# Mutating an antibody Fv against a bacterial SpoVG family protein

The target is a SpoVG family protein from bacteria, possibly a single domain of it. Its site is a largely hydrophobic surface of strands and loops, with a few charged side chains.

Target sequence: MDWKVEIKKFYPFMLKMKNAILLGYADVVIDNLIEVRGIKLLKKDNGGVFILPPSVQTKEGTFSEVVKFVNLKLREKVRKTLSEYYKENYGNL

Starting Fv: VH: QVQLVQSGAEVKKPGSSVKVSCKASGYTFTTYAISWVRQAPGQGLEWIGGIILILNKLNYNAKFQGRVTITVDKSTTTAYMELSSLRSEDTAVYFCARSVAVISPALLDVWGQGTTVTVSS VL: DIQMTQSPSSLSASVGDRVTITCKASQSIRPFLAWYQQKPGKAPKFLIYAAEFVHSGVPDRFSGSGSGTDFTLTISSLQPEDFATYFCQQFLSDTVTFGQGTKLEIK

Numbering is sequential along each chain and follows no antibody scheme. Binder residues carry VH or VL, and unprefixed residues belong to the target. At the start, CDR-H3 lies along P12 to L15, CDR-H2 touches L93, and the VL loops meet the aromatic Y11, F13 and Y25 and the charged D27 and R37.

All structures and effects on binding described here are computed, not measured. Each trial is built on and compared with the incumbent, the best design so far.

## Trial 1: VH Y32K/A101E/L107F and VL F32R

VH Y32 only grazes M14, as VH A101 does P12 and F13. VH L107 rests on F13 and L15, and VL F32 sits against Y11, F13 and Y25. With all four replaced, predicted affinity falls sharply.

The variant cannot be placed reliably on the target. Three new charges facing a hydrophobic surface are a plausible cause, but no mutation can be singled out.

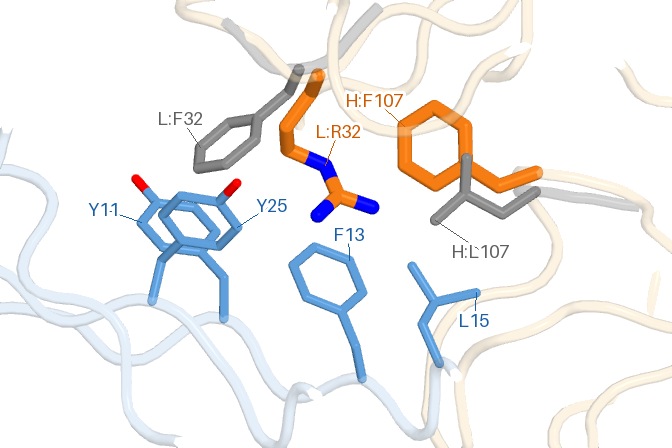
VL F32R and VH L107F beside Y11, F13, L15 and Y25, with old side chains gray, new ones orange and target residues blue. Only one of the repeated predictions is pictured each time, with dashes for its possible hydrogen bonds; the text follows the consensus of the predictions, so the two can differ.

## Trial 2: VL F32L

Leucine replaces the CDR-L1 ring that touches Y11, F13 and Y25. The mutation is expected to hurt.

No dependable model of the complex emerges. Leucine is hydrophobic too, so the flat shape of phenylalanine may be what suits these aromatic neighbours in the starting loop.

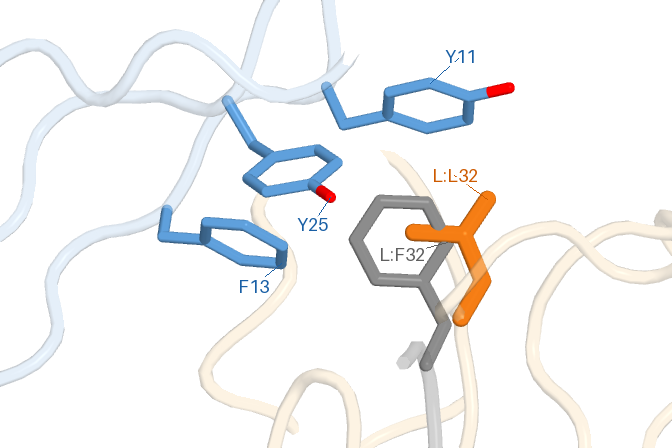
VL F32L with Y11, F13 and Y25.

## Trial 3: VL F91Y

VL F91 in CDR-L3 lies against F13, and tyrosine adds a hydroxyl to its ring. This is predicted to be strongly deleterious.

The new contacts are uncertain. There may be no room for the hydroxyl, or it may be buried without a hydrogen-bond partner.

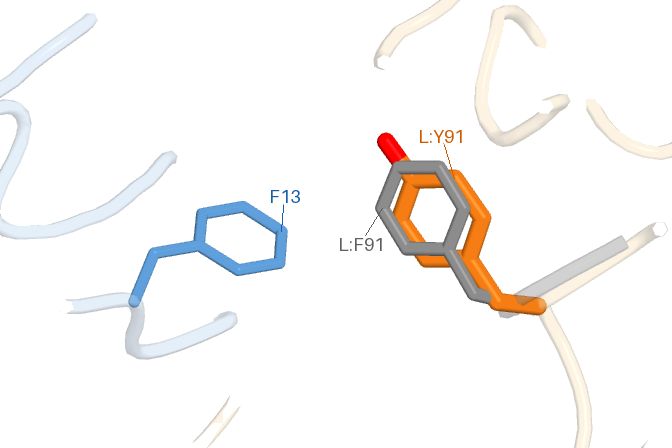
VL F91Y next to F13.

## Trial 4: VH T31R/I54M and VL Y49W/F91N

VH T31 brushes L93, which VH I54 contacts more fully. The framework residue VL Y49 leans on L15, and VL F91 on F13. Together, the four mutations are expected to hurt badly.

Without a trustworthy structure, the cause stays open. Polar asparagine beside F13 is one candidate, and bulky tryptophan beside L15 is another.

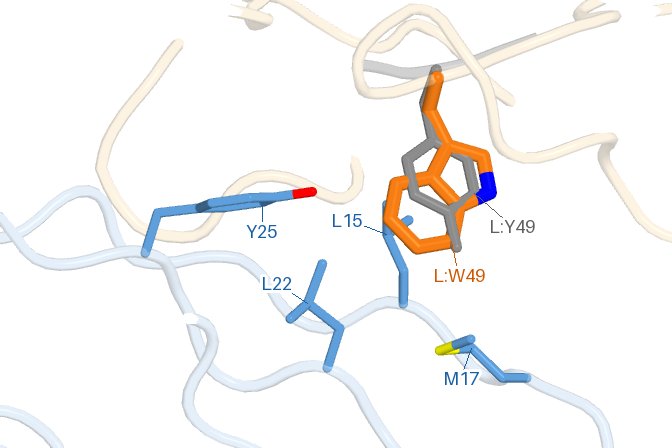
VL Y49W among L15, M17, L22 and Y25.

## Trial 5: VL E52W

The glutamate at VL 52 in CDR-L2, which touches F63, becomes tryptophan. Predicted affinity is essentially unchanged, and the starting design remains the incumbent.

Tryptophan keeps the F63 contact and reaches Q57, while the backbone of VL G64 gains a hydrogen bond to Q57. The contacts do not explain why these additions bring no benefit.

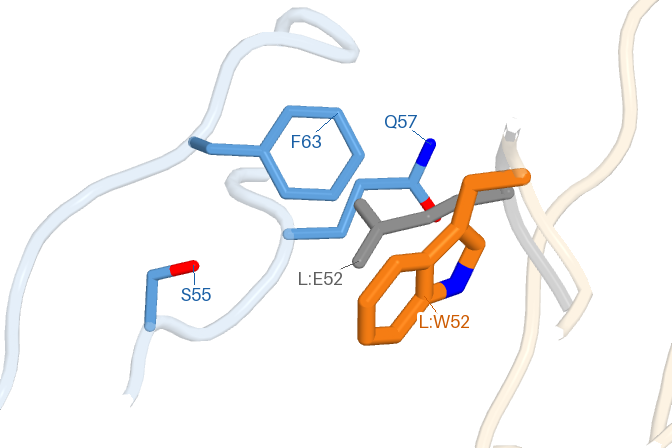
VL E52W near S55, Q57 and F63.

## Trial 6: VL R30K/F32V

VL R30 forms a salt bridge with D27 while lying against the like-charged R37. It becomes lysine, and valine replaces the VL F32 ring beside Y11, F13 and Y25. Predicted affinity falls steeply.

The binding geometry is unresolved. Lysine keeps the charge but lacks arginine's flat guanidinium group, and valine covers less surface than a ring, so either could contribute.

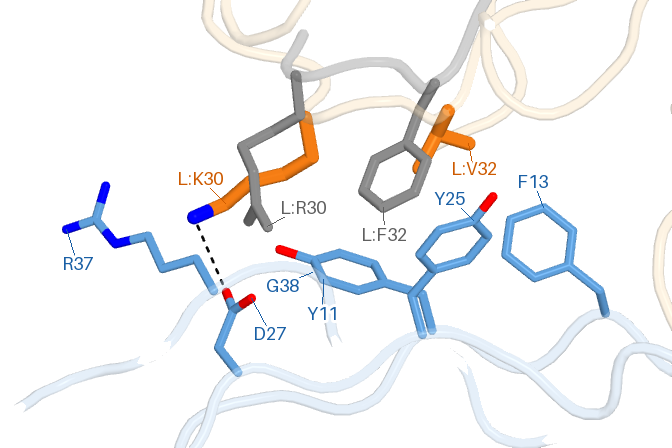
VL R30K/F32V with Y11, F13, Y25, D27 and R37.

## Trial 7: VL F32S

Small, polar serine takes the place of the phenylalanine facing Y11, F13 and Y25. The change is predicted to be deleterious.

The model settles on no clear arrangement. Serine probably leaves the aromatic patch poorly covered.

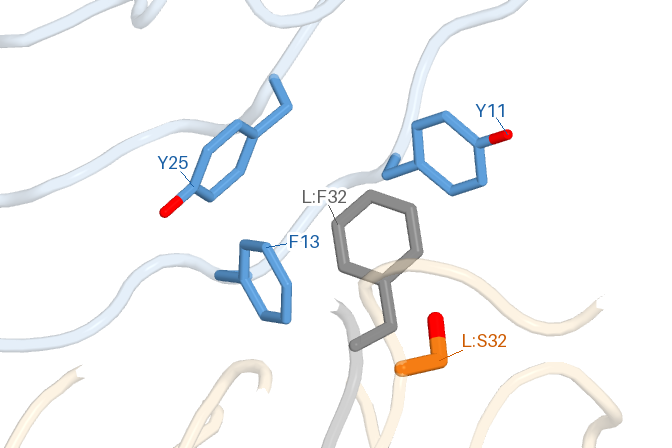
VL F32S facing Y11, F13 and Y25.

## Trial 8: VL R30F

Phenylalanine replaces the arginine that pairs with D27 and lies against R37. A large fall in predicted affinity follows.

No contacts can be assigned with confidence. Any relief of repulsion from R37 seems to be outweighed by placing a nonpolar ring beside the D27 carboxylate.

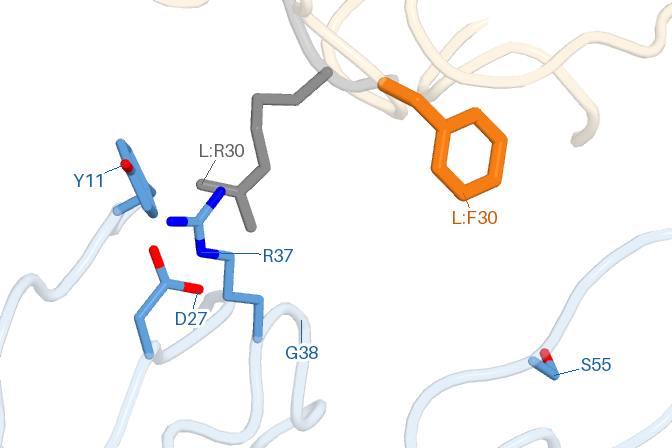
VL R30F near Y11, D27, R37 and G38.

## Trial 9: VL R30A

The same arginine, with its D27 salt bridge and R37 contact, is cut back to alanine. This is expected to hurt, though less than phenylalanine does.

The structure is again uncertain. Alanine cannot partner D27, but it may leave room for water to reach the charge.

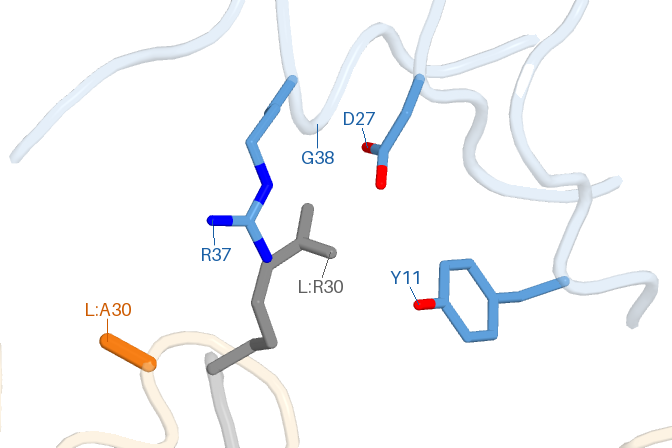
VL R30A beside Y11, D27, R37 and G38.

## Trial 10: VL F32M

Flexible methionine replaces the ring that contacts Y11, F13 and Y25. Predicted affinity falls.

There is no reliable complex to inspect. With the surrounding residues unchanged, methionine apparently fills this space less well than phenylalanine.

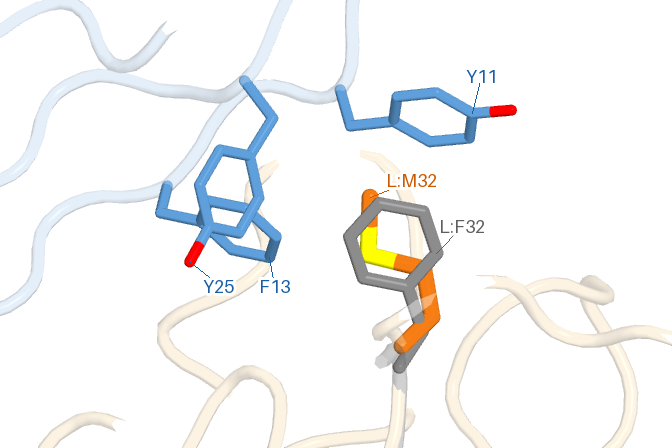
VL F32M with Y11, F13 and Y25.

## Trial 11: VL R30W

Tryptophan takes over from the arginine beside D27 and R37. The mutation is predicted to be highly deleterious, so the starting design is still the incumbent.

Where the indole sits is unclear. It can donate a hydrogen bond, but its bulk may keep it from presenting that donor to D27.

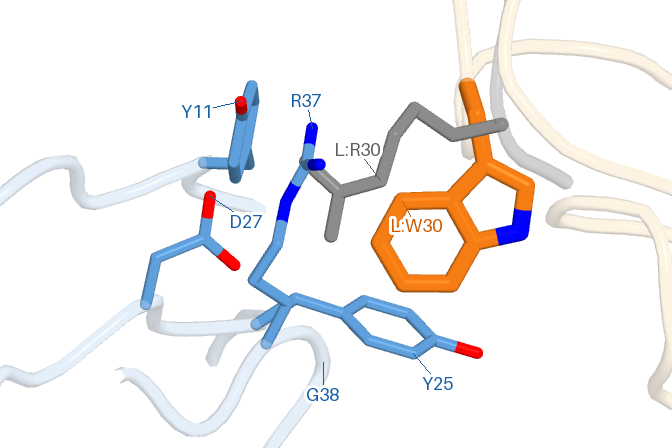
VL R30W among Y11, Y25, D27, R37 and G38.

## Trial 12: VL F53Y

VL F53 in CDR-L2, which rests on M17 and K40, gains a hydroxyl. Predicted affinity rises, and this variant becomes the incumbent.

The tyrosine lies on L15 and M17. Nearby, VL Y49 now touches Y25 and hydrogen-bonds to it, while VL E52 loses its packing against F63 and VL L92 against Y11. The new hydroxyl has no evident partner, so the gain may come from a resettling of VL on the target.

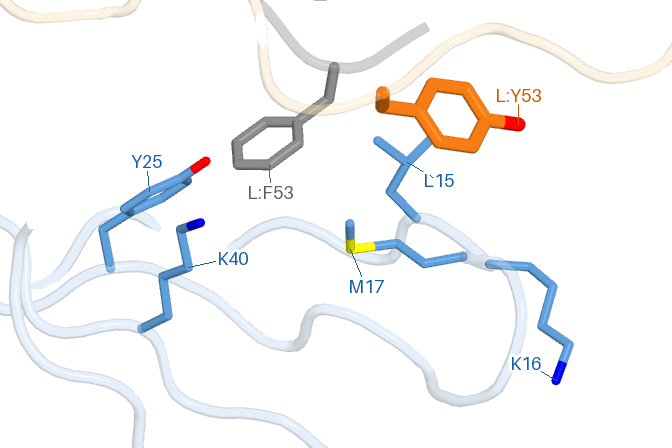
VL F53Y with L15, M17, Y25 and K40.

## Trial 13: VH V102L and VL R30T

In the incumbent, VH V102 touches P12, and VL R30 still pairs with D27 next to R37. Changing them to leucine and threonine is expected to hurt severely.

No convincing complex is obtained. Threonine is probably too short to reach D27, in line with the earlier losses at VL 30, but the leucine's share is unknown.

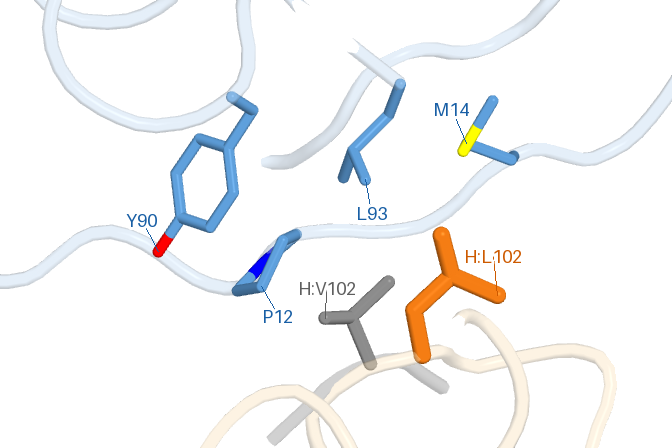
VH V102L near P12, M14, Y90 and L93.

## Trial 14: VH I103L

VH I103 in CDR-H3 contacts P12. Leucine has the same size but branches one carbon farther from the backbone. Predicted affinity rises sharply, and the mutation joins VL F53Y in the incumbent.

The leucine nestles among P12, F13, M14, Y90 and L93, and its backbone hydrogen-bonds to that of F13. VH V102 gains a backbone hydrogen bond with M14, VH L55 meets Y90 and VL P31 meets Y25, although VH A101 loses its packing on F13. Moving the branch probably lets the side chain fit between the target's strand and helix, drawing the two backbones together.

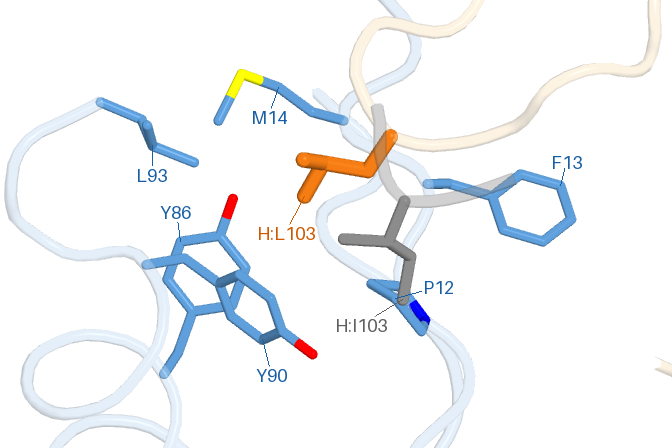
VH I103L among P12, F13, M14, Y86, Y90 and L93.

## Trial 15: VH I54L/V102K

VH I54 in CDR-H2 touches L93, while VH V102 lies on M14 and makes backbone hydrogen bonds with F13 and M14. The pair of mutations is predicted to be beneficial, and both are carried forward.

VH L54 reaches M14 as well as L93, and VH K102 keeps the valine's contacts. VH A101 returns to F13, while VL Y49 no longer packs against Y25. Lysine may be tolerated because this position works largely through its backbone. The leucine's wider reach could explain the gain, but neither mutation is tested alone.

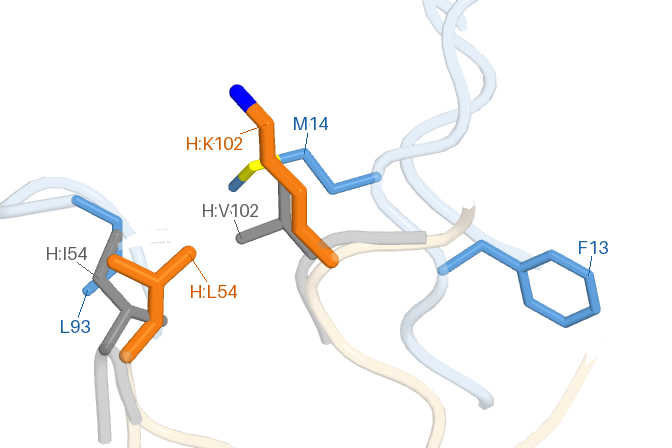
VH I54L/V102K with F13, M14 and L93.

## Trial 16: VL R30Y/P31G/F32M/F91A

VL R30 pairs with D27 beside R37, and VL P31 rests on Y25. VL F32 covers Y11, F13 and Y25, and VL F91 touches F13. With all four mutated, predicted affinity rises, and the variant becomes the incumbent.

VL Y30 hydrogen-bonds to D27 and spreads over Y11, Y25, R37 and G38. VL M32 contacts F13, L22 and Y25, whereas VL G31 only skims Y25 and VL A91 hardly reaches F13. In CDR-H3, VH L103 gains contact with Y86, VH S104 with F13 and VH L107 with L15. VL Y49 loses its F13 contact and its hydrogen bond to Y25, and VL E52 loses a salt bridge to K40.

Tyrosine plausibly satisfies D27 without repelling R37, using a hydroxyl that phenylalanine lacks. Glycine and alanine may provide the flexibility and space for repacking. No single mutation can take the credit, but VL F32M alone is predicted to be deleterious, so its new surroundings either change or outweigh its effect.

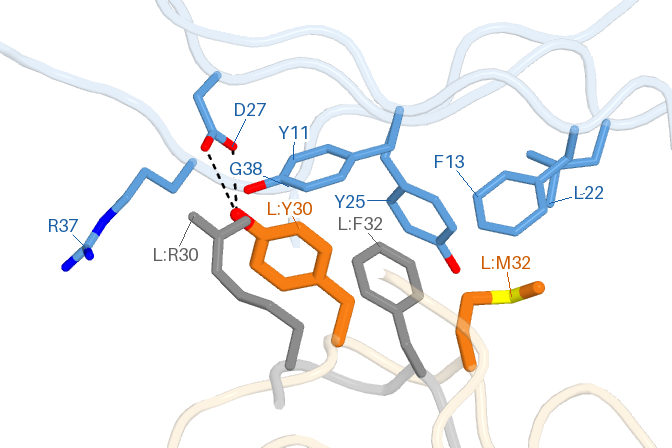
VL R30Y/F32M with Y11, F13, L22, Y25, D27 and R37.

## VH I54L/V102K/I103L and VL R30Y/P31G/F32M/F53Y/F91A

The best design overall combines the mutations of trials 12, 14, 15 and 16. Its predicted affinity is far above that of the starting Fv, and its interface is modelled with confidence.

Final Fv: VH: QVQLVQSGAEVKKPGSSVKVSCKASGYTFTTYAISWVRQAPGQGLEWIGGIILLLNKLNYNAKFQGRVTITVDKSTTTAYMELSSLRSEDTAVYFCARSVAKLSPALLDVWGQGTTVTVSS VL: DIQMTQSPSSLSASVGDRVTITCKASQSIYGMLAWYQQKPGKAPKFLIYAAEYVHSGVPDRFSGSGSGTDFTLTISSLQPEDFATYFCQQALSDTVTFGQGTKLEIK

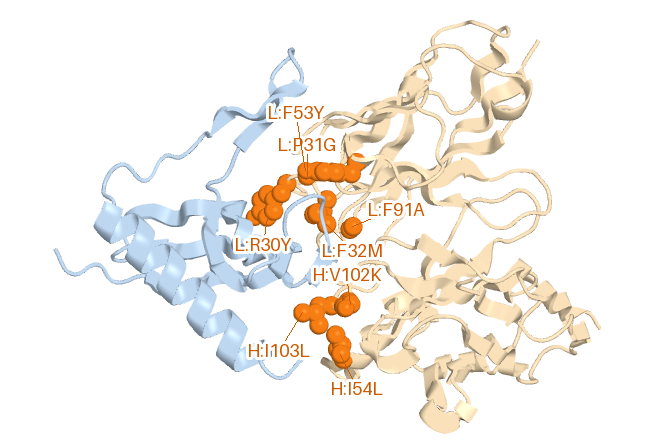
The whole final complex, with the target pale blue, the binder pale orange and side chains that differ from the start as orange spheres.

## What this target wants from a binder

The predictions favor a CDR-H3 whose backbone pairs with F13 and M14 through VH 102 and VH 103. Leucine at VH 103 brings the clearest single gain and ultimately bridges from P12, F13 and M14 to Y86, Y90 and L93. Aliphatic side chains surround it, with VH L54 on M14 and L93, VH L55 on Y90, and VH V100, VH A101 and VH L107 on L15.

At VL 30, they favor a long side chain that can hydrogen-bond to D27: arginine in the starting loop, or tyrosine in the remodelled one. Y11, F13 and Y25 call for hydrophobic cover, supplied by phenylalanines at VL 32 and VL 91 or, better, by VL Y30/G31/M32/A91 as a set. Tyrosine is preferred to phenylalanine at VL 53, beside M17.

The predictions argue against leaving D27 without a partner, swapping VL F32 alone for a non-aromatic residue, or adding a hydroxyl to VL F91. Extra bulk at VL 52, near Q57 and F63, is predicted to be neutral.